# Side-chain swaps in a nanobody against a DUF4136 protein

The target is a DUF4136 domain-containing protein from Bacteroidota.

Target sequence: MKKTIMMTTIISLLSCNMSDSYNKLPFGGYEVDFEGGNNNRLMKNNKMLIDSGLVDCKYNEKYLLISVDTTYSMEPEKIRKSDLHYFLQDIVNDTIIKKVSYSDLRKIIKEKSLEDIDITK

Starting nanobody, numbered sequentially rather than by an antibody scheme: EVQLVESGGGLVQAGGSLRLSCAASGFTVSDYAMGWYRQAPGKQRVVVASINWFGRTSYPDSVKGRFTISRDNAKNTVYLQMNSLKPEDTAVYYCAKIAGFLPEEVDHWGQGTQVTVSS

A model of the two together, with the target as the first chain:
């Protein structure tokens, strides 16, 4: 009963959808705008959080993971994952979104079984 | 354990300058956004300067051009240079570690240092 529904839900919630320039996430008042080059942005409740360099944005029902390139590269997707800056939010407990190191995030992904939204690969 | 220790406050005449220091321990200041906040008597604590991990700074209009936040990563210390001080700048000034993106997302505060600007 519930296990089948849970797996379907997890699959449908893995990406912030990079194909359109503008998307609202279904939680937290987040808006993402992928205009290309160094113009990929993140907002929350009408406040600009990331004005340039948004690279990866994935979530499941429990966590939001974000990576940012701070070099103003016109091709931020080519920056090494270990050189990006990472942020994590616990959606269920509605924590603030917090900066985490690349190495700490890889440990958290393993500890909490977040391989389906692993933005460090 | 995270600790933030402010220093450099005191009494200064209007038009004068002060530099506040915030010595941090238990974390690396360059890994986080940091902020300076002030609380005047009977008022809410408000941000007067912030610096993010990129080194970008932000100021409200009331202090822009007069206050400068900076950091010395080798000393793990954050500074607030305050120039052209006015009596309305009189407040307790706090250093803070910001956990996320926004100045309201403080996870640790310093004890504060008093700044008094006389006319």
């Amino acid at each position: 009963m519930k296990k089948t529904i849970m797996m379907t839900t997890i699959i449908s919630l893995l990406s912030c959808n990079m194909s359109d320039s503008y998307n609202k996430l279904p939680f937290g008042g987040y808006e993402v705008d992928f205009e290309g080059g160094n113009n990929n942005r993140l907002m929350k409740n009408n406040k600009m959080l990331i004005d340039s360099g948004l690279v990866d944005c994935k979530y499941n029902e429990k966590y939001l993971l974000i990576s940012v390139d701070t070099t103003y590269s016109m091709e931020p997707e080519k920056i090494r994952k270990s050189d990006l800056h990472y942020f994590l939010q616990d959606i269920v407990n509605d924590t603030i979104i917090k900066k985490v190191s690349y190495s700490d995030l890889r440990k958290i992904i393993k500890e909490k079984s977040l391989e389906d939204i692993d933005i460090t690969k | 354990e995270v600790q933030l220790v402010e220093s450099g406050g005191g009494l200064v005449q209007a038009g004068g300058s002060l530099r506040l220091s915030c010595a941090a321990s238990g974390f690396t200041v360059s890994d986080y956004a940091m902020g300076w906040y002030r609380q005047a008597p009977g008022k809410q604590r408000v941000v007067v300067a912030s610096i993010n991990w990129f080194g970008r700074t932000s100021y409200p209009d009331s202090v822009k051009g007069r206050f400068t936040i900076s950091r010395d990563n080798a000393k793990n210390t954050v500074y607030l240079q305050m120039n052209s001080l006015k009596p309305e700048d009189t407040a307790v000034y706090y250093c803070a570690k910001i956990a996320g993106f926004l100045p309201e997302e403080v996870d640790h505060w310093g004890q504060g240092t008093q700044v008094t600007v006389s006319s």

All structures and outcomes here are computed predictions, not laboratory measurements.

## CDR3 and the target loop around Ile96

Trial 1 swaps Ala99Val in the nanobody's CDR3 and scores about level with the starting design, which remains the parent sequence. Either residue rests against target Lys98 and forms a backbone-to-backbone hydrogen bond with target Lys99. That bond needs no particular side chain, and valine's extra methyl groups find no new partner.

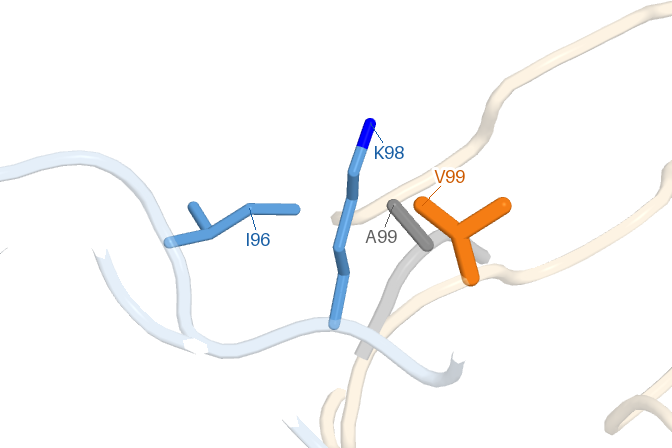
Ala99Val beside target Ile96 and Lys98, with the old side chain gray, the new one orange and target residues blue. These views use one predicted model apiece and draw its polar contacts as dashes; the discussion ignores those that don't recur across predictions.

In trial 2, Glu105Leu in CDR3 comes out behind in the prediction. Glutamate lies against target Ile96, which might seem a good neighbor for leucine, yet the variant cannot be placed reliably on the target. The contact alone does not explain the loss.

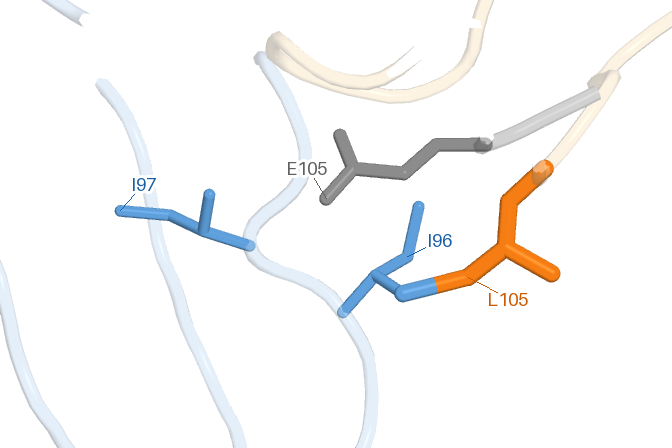
Glu105Leu with target Ile96 and Ile97.

Trial 3, Gly100Ile in CDR3, is inferior by the score. Glycine only grazes target Ile96, Ile97 and Lys98, and with isoleucine the binding position becomes uncertain. Light contact need not mean spare room: glycine may allow a close approach or a backbone bend that a branched residue cannot.

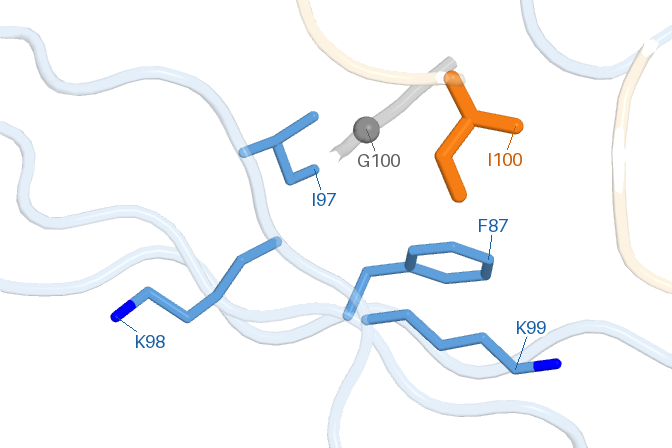
Gly100Ile among target Phe87, Ile97, Lys98 and Lys99.

## CDR2, CDR3 and the surface around target Phe87

Trial 4 makes Arg56Ile in CDR2, leaves predicted binding essentially unchanged and is not kept. Arginine forms a salt bridge with target Asp51 and both hydrogen-bonds to and leans on target Tyr72, whereas isoleucine has no lasting contact. Those polar bonds may earn little more than they cost in displaced water.

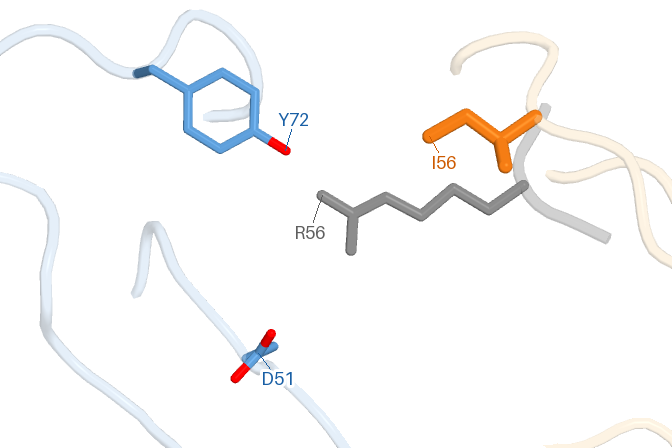
Arg56Ile near target Asp51 and Tyr72.

Gly100Arg, in trial 5, is predicted to diminish binding. Glycine's light touch on the target loop gives way to a complex with no dependable arrangement. Since both a hydrophobic and a charged replacement lose ground, size or backbone shape is a likelier cause than polarity.

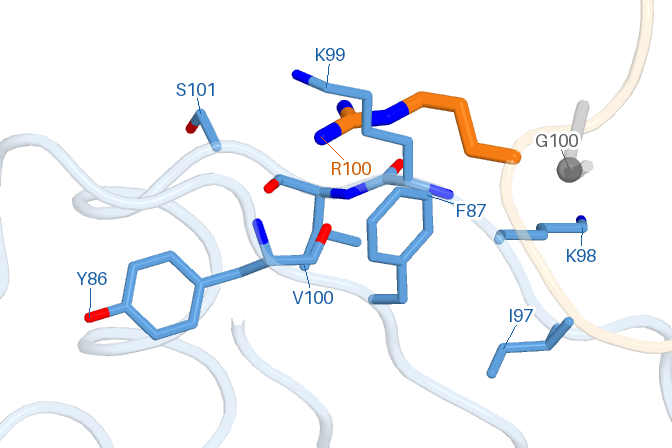
Gly100Arg laid onto the parent sequence's pose, near target Phe87 and Ile97 through Ser101.

Trial 6 introduces Phe101Leu in CDR3 and scores below the parent sequence. The ring sits on a hydrophobic patch formed by target strand residues Leu49, Ile50 and Phe87, together with loop residue Ile97. With leucine, no convincing complex emerges, suggesting that this parent sequence depends on the ring's broad surface.

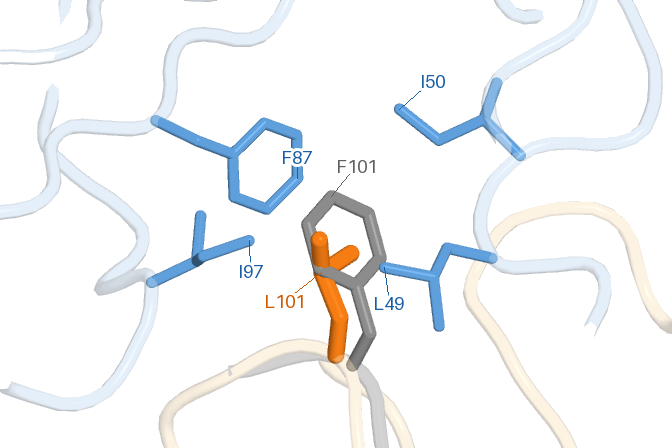
Phe101Leu with target Leu49, Ile50, Phe87 and Ile97.

With Phe101Val in trial 7, the nanobody is predicted to bind worse. Its placement is again unresolved. Valine is hydrophobic but shorter still than leucine, and probably cannot span the patch from target Leu49 to Phe87.

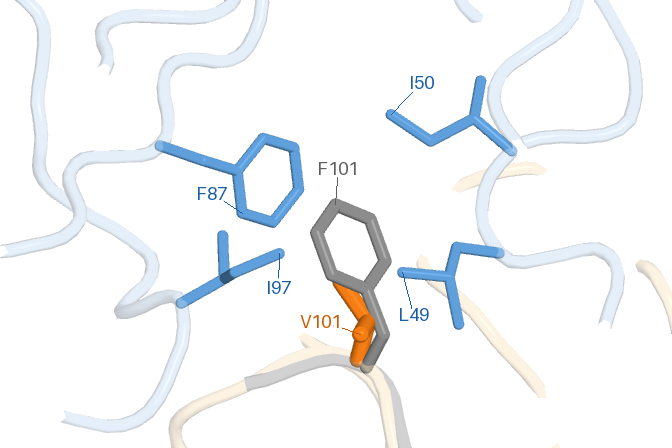
Phe101Val with target Leu49, Ile50, Phe87 and Ile97.

Trial 8, Phe54Tyr in CDR2, comes out ahead in the prediction and becomes the parent sequence. The ring stays against target Thr70, while the added hydroxyl hydrogen-bonds to the backbone of target Ser52. The gain plausibly comes from reaching a polar partner without giving up existing packing.

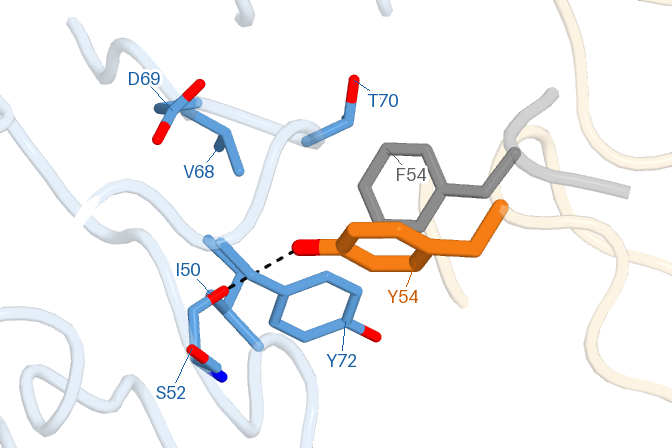
Phe54Tyr and its target surroundings, including Ser52, Thr70 and Tyr72.

In trial 9, Ala99Phe scores below this new parent sequence. Alanine here nestles against target Ile96 and Lys98 and makes its backbone bond to target Lys99, but the variant has no trustworthy bound arrangement. Given that valine is tolerated, a ring may be too bulky where the backbones meet.

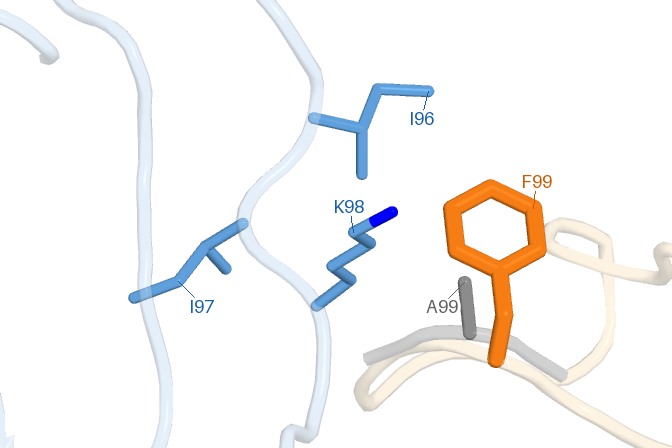
Ala99Phe alongside target Ile96, Ile97 and Lys98.

Trial 10 swaps Glu104Met in CDR3 and is far inferior by the score. Glutamate forms a salt bridge with Lys47 on a target strand. Neutral methionine cannot replace that pairing, and the variant's position on the target is uncertain. Lost charge attraction is a reasonable guess, though an effect on CDR3's shape is also possible.

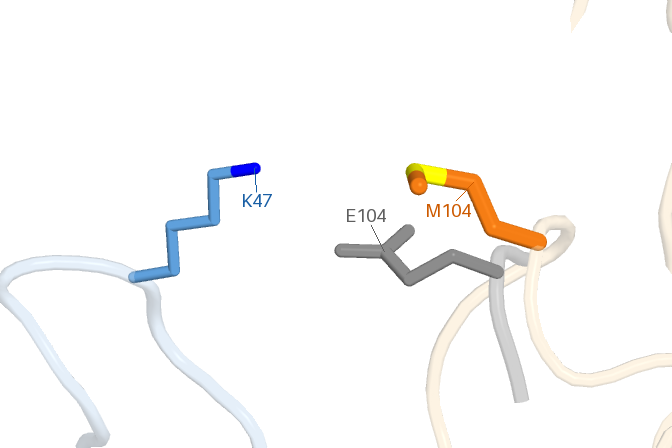
Glu104Met next to target Lys47.

Trp53Phe in CDR2, trial 11, is predicted to boost binding greatly and joins Tyr54 in the parent sequence. Just before the swap, tryptophan's only steady partner is target Phe87. Phenylalanine keeps that contact and adds target Val68 and Thr70, while the nanobody's Tyr54 now reaches target Tyr72. The smaller ring seems to let CDR2 settle more snugly.

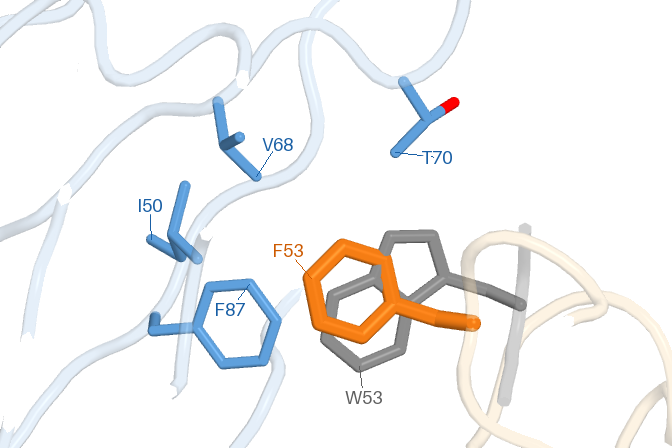
Trp53Phe among target Ile50, Val68, Thr70 and Phe87.

## CDR3 and CDR1 along target Ile96 to Lys99

Trial 12 applies Gly100Arg to the updated parent sequence and comes out far behind in the prediction. Glycine now shares a backbone hydrogen bond with target Ile97, whereas the arginine variant finds no well-defined seat. With the main chains this close, there is probably no room for a long side chain.

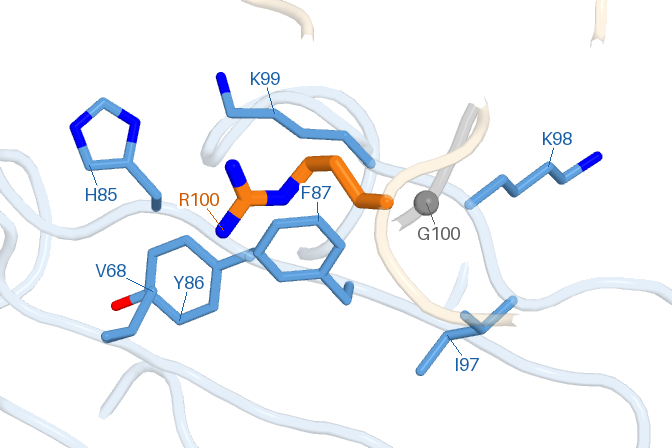
Gly100Arg superimposed on the parent sequence's pose, with target His85, Phe87 and Ile97 among its neighbors.

In trial 13, Phe101Gly scores far below the parent sequence. The ring covering target Leu49, Ile50, Phe87 and Ile97 is gone, and so is any reliable placement. Glycine presumably leaves the hydrophobic patch bare and may also loosen the loop.

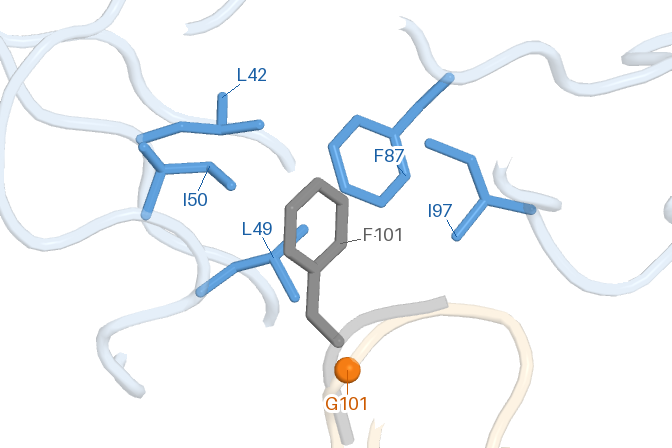
Phe101Gly with target Leu42, Leu49, Ile50, Phe87 and Ile97.

Trial 14's Glu105Arg variant is predicted to bind much worse. Glutamate's contact is still with target Ile96, and the arginine version cannot be positioned with confidence. Leucine and arginine both remove a negative charge, which may matter near this lysine-rich site, although no salt bridge from Glu105 is seen.

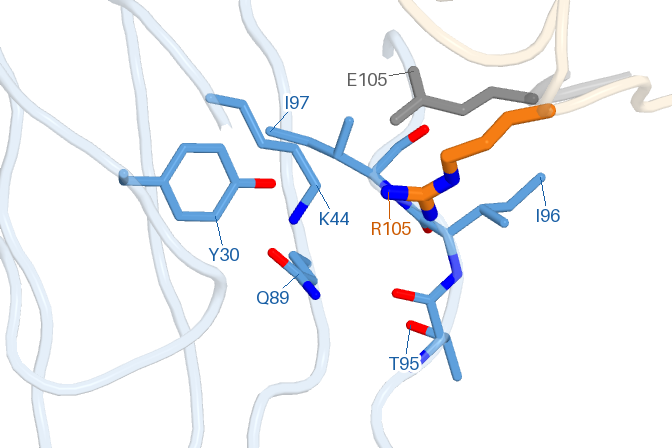
Glu105Arg laid onto the parent sequence's pose, near target Lys44, Gln89 and Ile96.

Ala99Trp, in trial 15, is inferior by the score. Tryptophan retains alanine's contact with target Lys98 and the backbone bond to target Lys99, and adds target Ile96. The nanobody's Tyr54 and Arg56 also gain packing with target Ser52 and Tyr72, respectively. However, its Gly100 loses the backbone bond to target Ile97. Bulk at position 99 may disturb the main-chain pairing by more than the extra contacts repay.

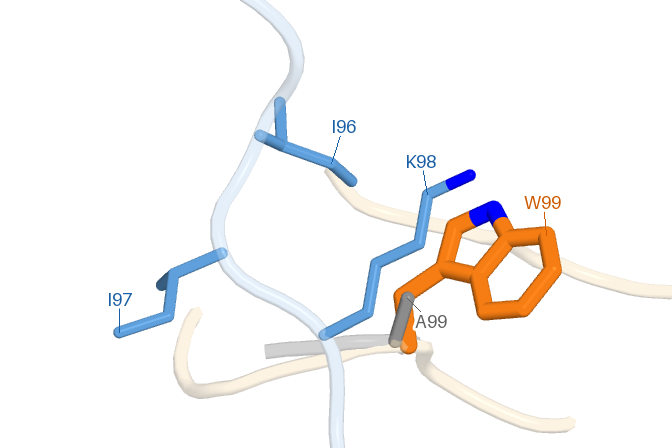
Ala99Trp alongside target Ile96, Ile97 and Lys98.

Trial 16 makes Tyr32Ser in CDR1 and is predicted to diminish binding. Tyrosine lies against target Lys99, while serine holds no consistent contact. An aromatic face suits lysine's long hydrocarbon stem, and serine is likely too short to reach it.

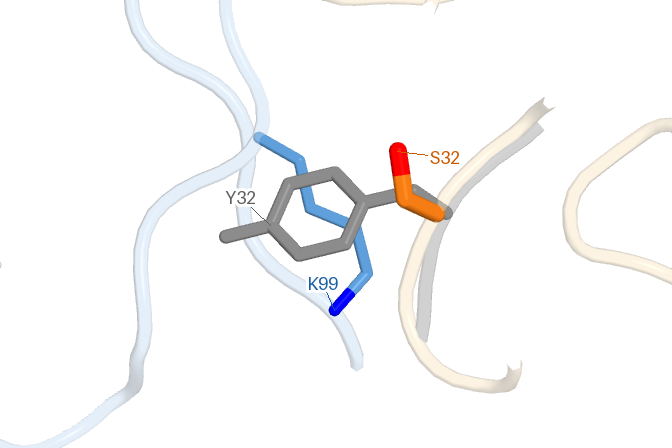
Tyr32Ser beside target Lys99.

## CDR3 and the strand around target Leu49

In trial 17, Leu102Tyr in CDR3 is superior by the score and is carried forward. Leucine touches target Lys47 and Leu49, but tyrosine keeps only Leu49. The nanobody also loses Ala99's contact with target Lys98, Gly100's backbone bond to target Ile97 and Glu104's salt bridge to target Lys47. These contacts do not explain the gain. They also suggest that the salt bridge alone may not account for the cost of Glu104Met.

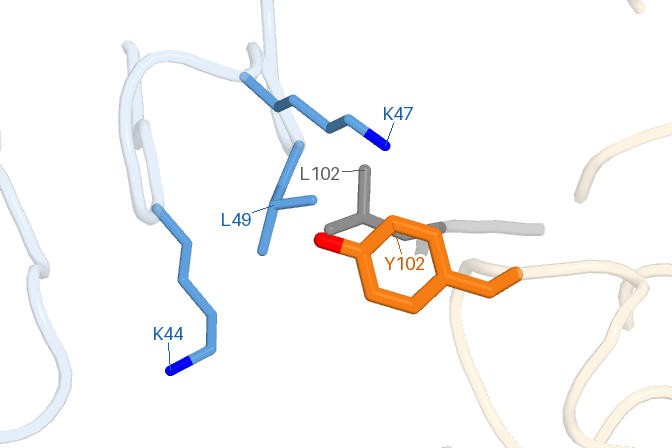
Leu102Tyr near target Lys44, Lys47 and Leu49.

Trial 18 puts Phe101Leu into this parent sequence, scores about the same and is not kept. Leucine holds target Leu49, Phe87 and Ile97 but lets go of Ile50, which the nanobody's Phe53 picks up. Its Tyr54 gains packing with target Ser52 and Val68, while its Tyr102 leaves target Leu49. The contrast with trial 6 suggests that the intervening swaps make a smaller side chain tolerable, though none can be credited alone.

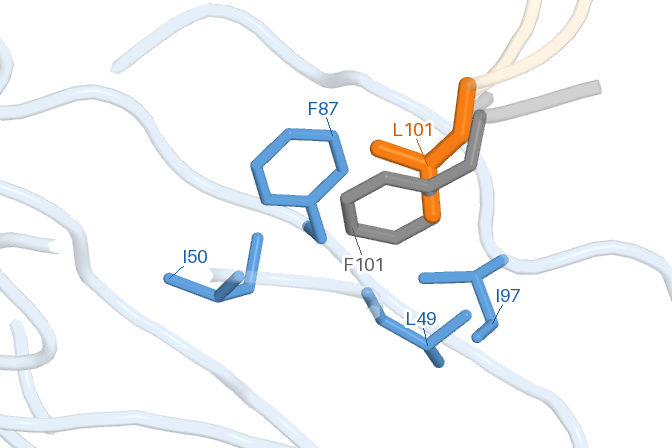
Phe101Leu amid target Leu49, Ile50, Phe87 and Ile97.

## The interface as a whole

The best design combines Trp53Phe, Phe54Tyr and Leu102Tyr. It scores far above the start, and its interface is predicted with moderate confidence.

Final sequence: EVQLVESGGGLVQAGGSLRLSCAASGFTVSDYAMGWYRQAPGKQRVVVASINFYGRTSYPDSVKGRFTISRDNAKNTVYLQMNSLKPEDTAVYYCAKIAGFYPEEVDHWGQGTQVTVSS

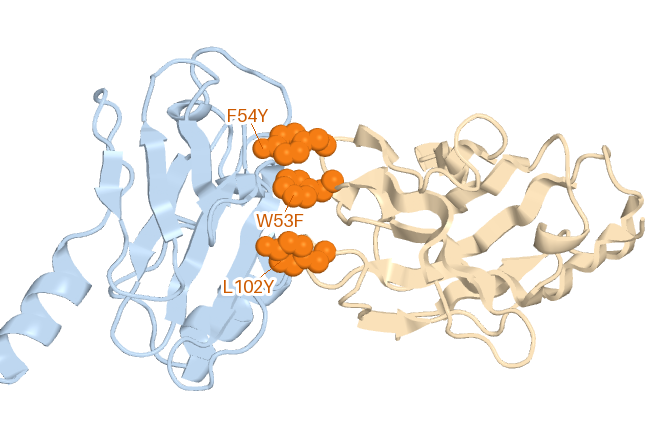
The whole final complex, with the target pale blue, the nanobody pale orange and side chains that differ from the start as orange spheres.

The predictions favor aromatic side chains sized to the target's hydrophobic surface. In CDR2, that means phenylalanine over tryptophan at 53, which ends up against target Thr70, His85 and Phe87, and tyrosine at 54 to reach the target's Ser52 backbone. In CDR3, position 101 needs a large hydrophobic residue, most dependably phenylalanine, and 102 does better with tyrosine than leucine beside target Leu49. CDR1's Tyr32 is worth keeping against target Lys99.

Where CDR3 runs along the target's backbone, the predictions favor small residues: alanine or valine at 99 and glycine at 100. They also favor glutamate at 104 and 105, for reasons the contacts leave partly open, whereas Arg56's salt bridge appears dispensable in the starting design. The swaps to avoid are those that put rings at 99, add bulk at 100, cut 32 or 101 down to a small residue, or remove the negative charge at 104 or 105.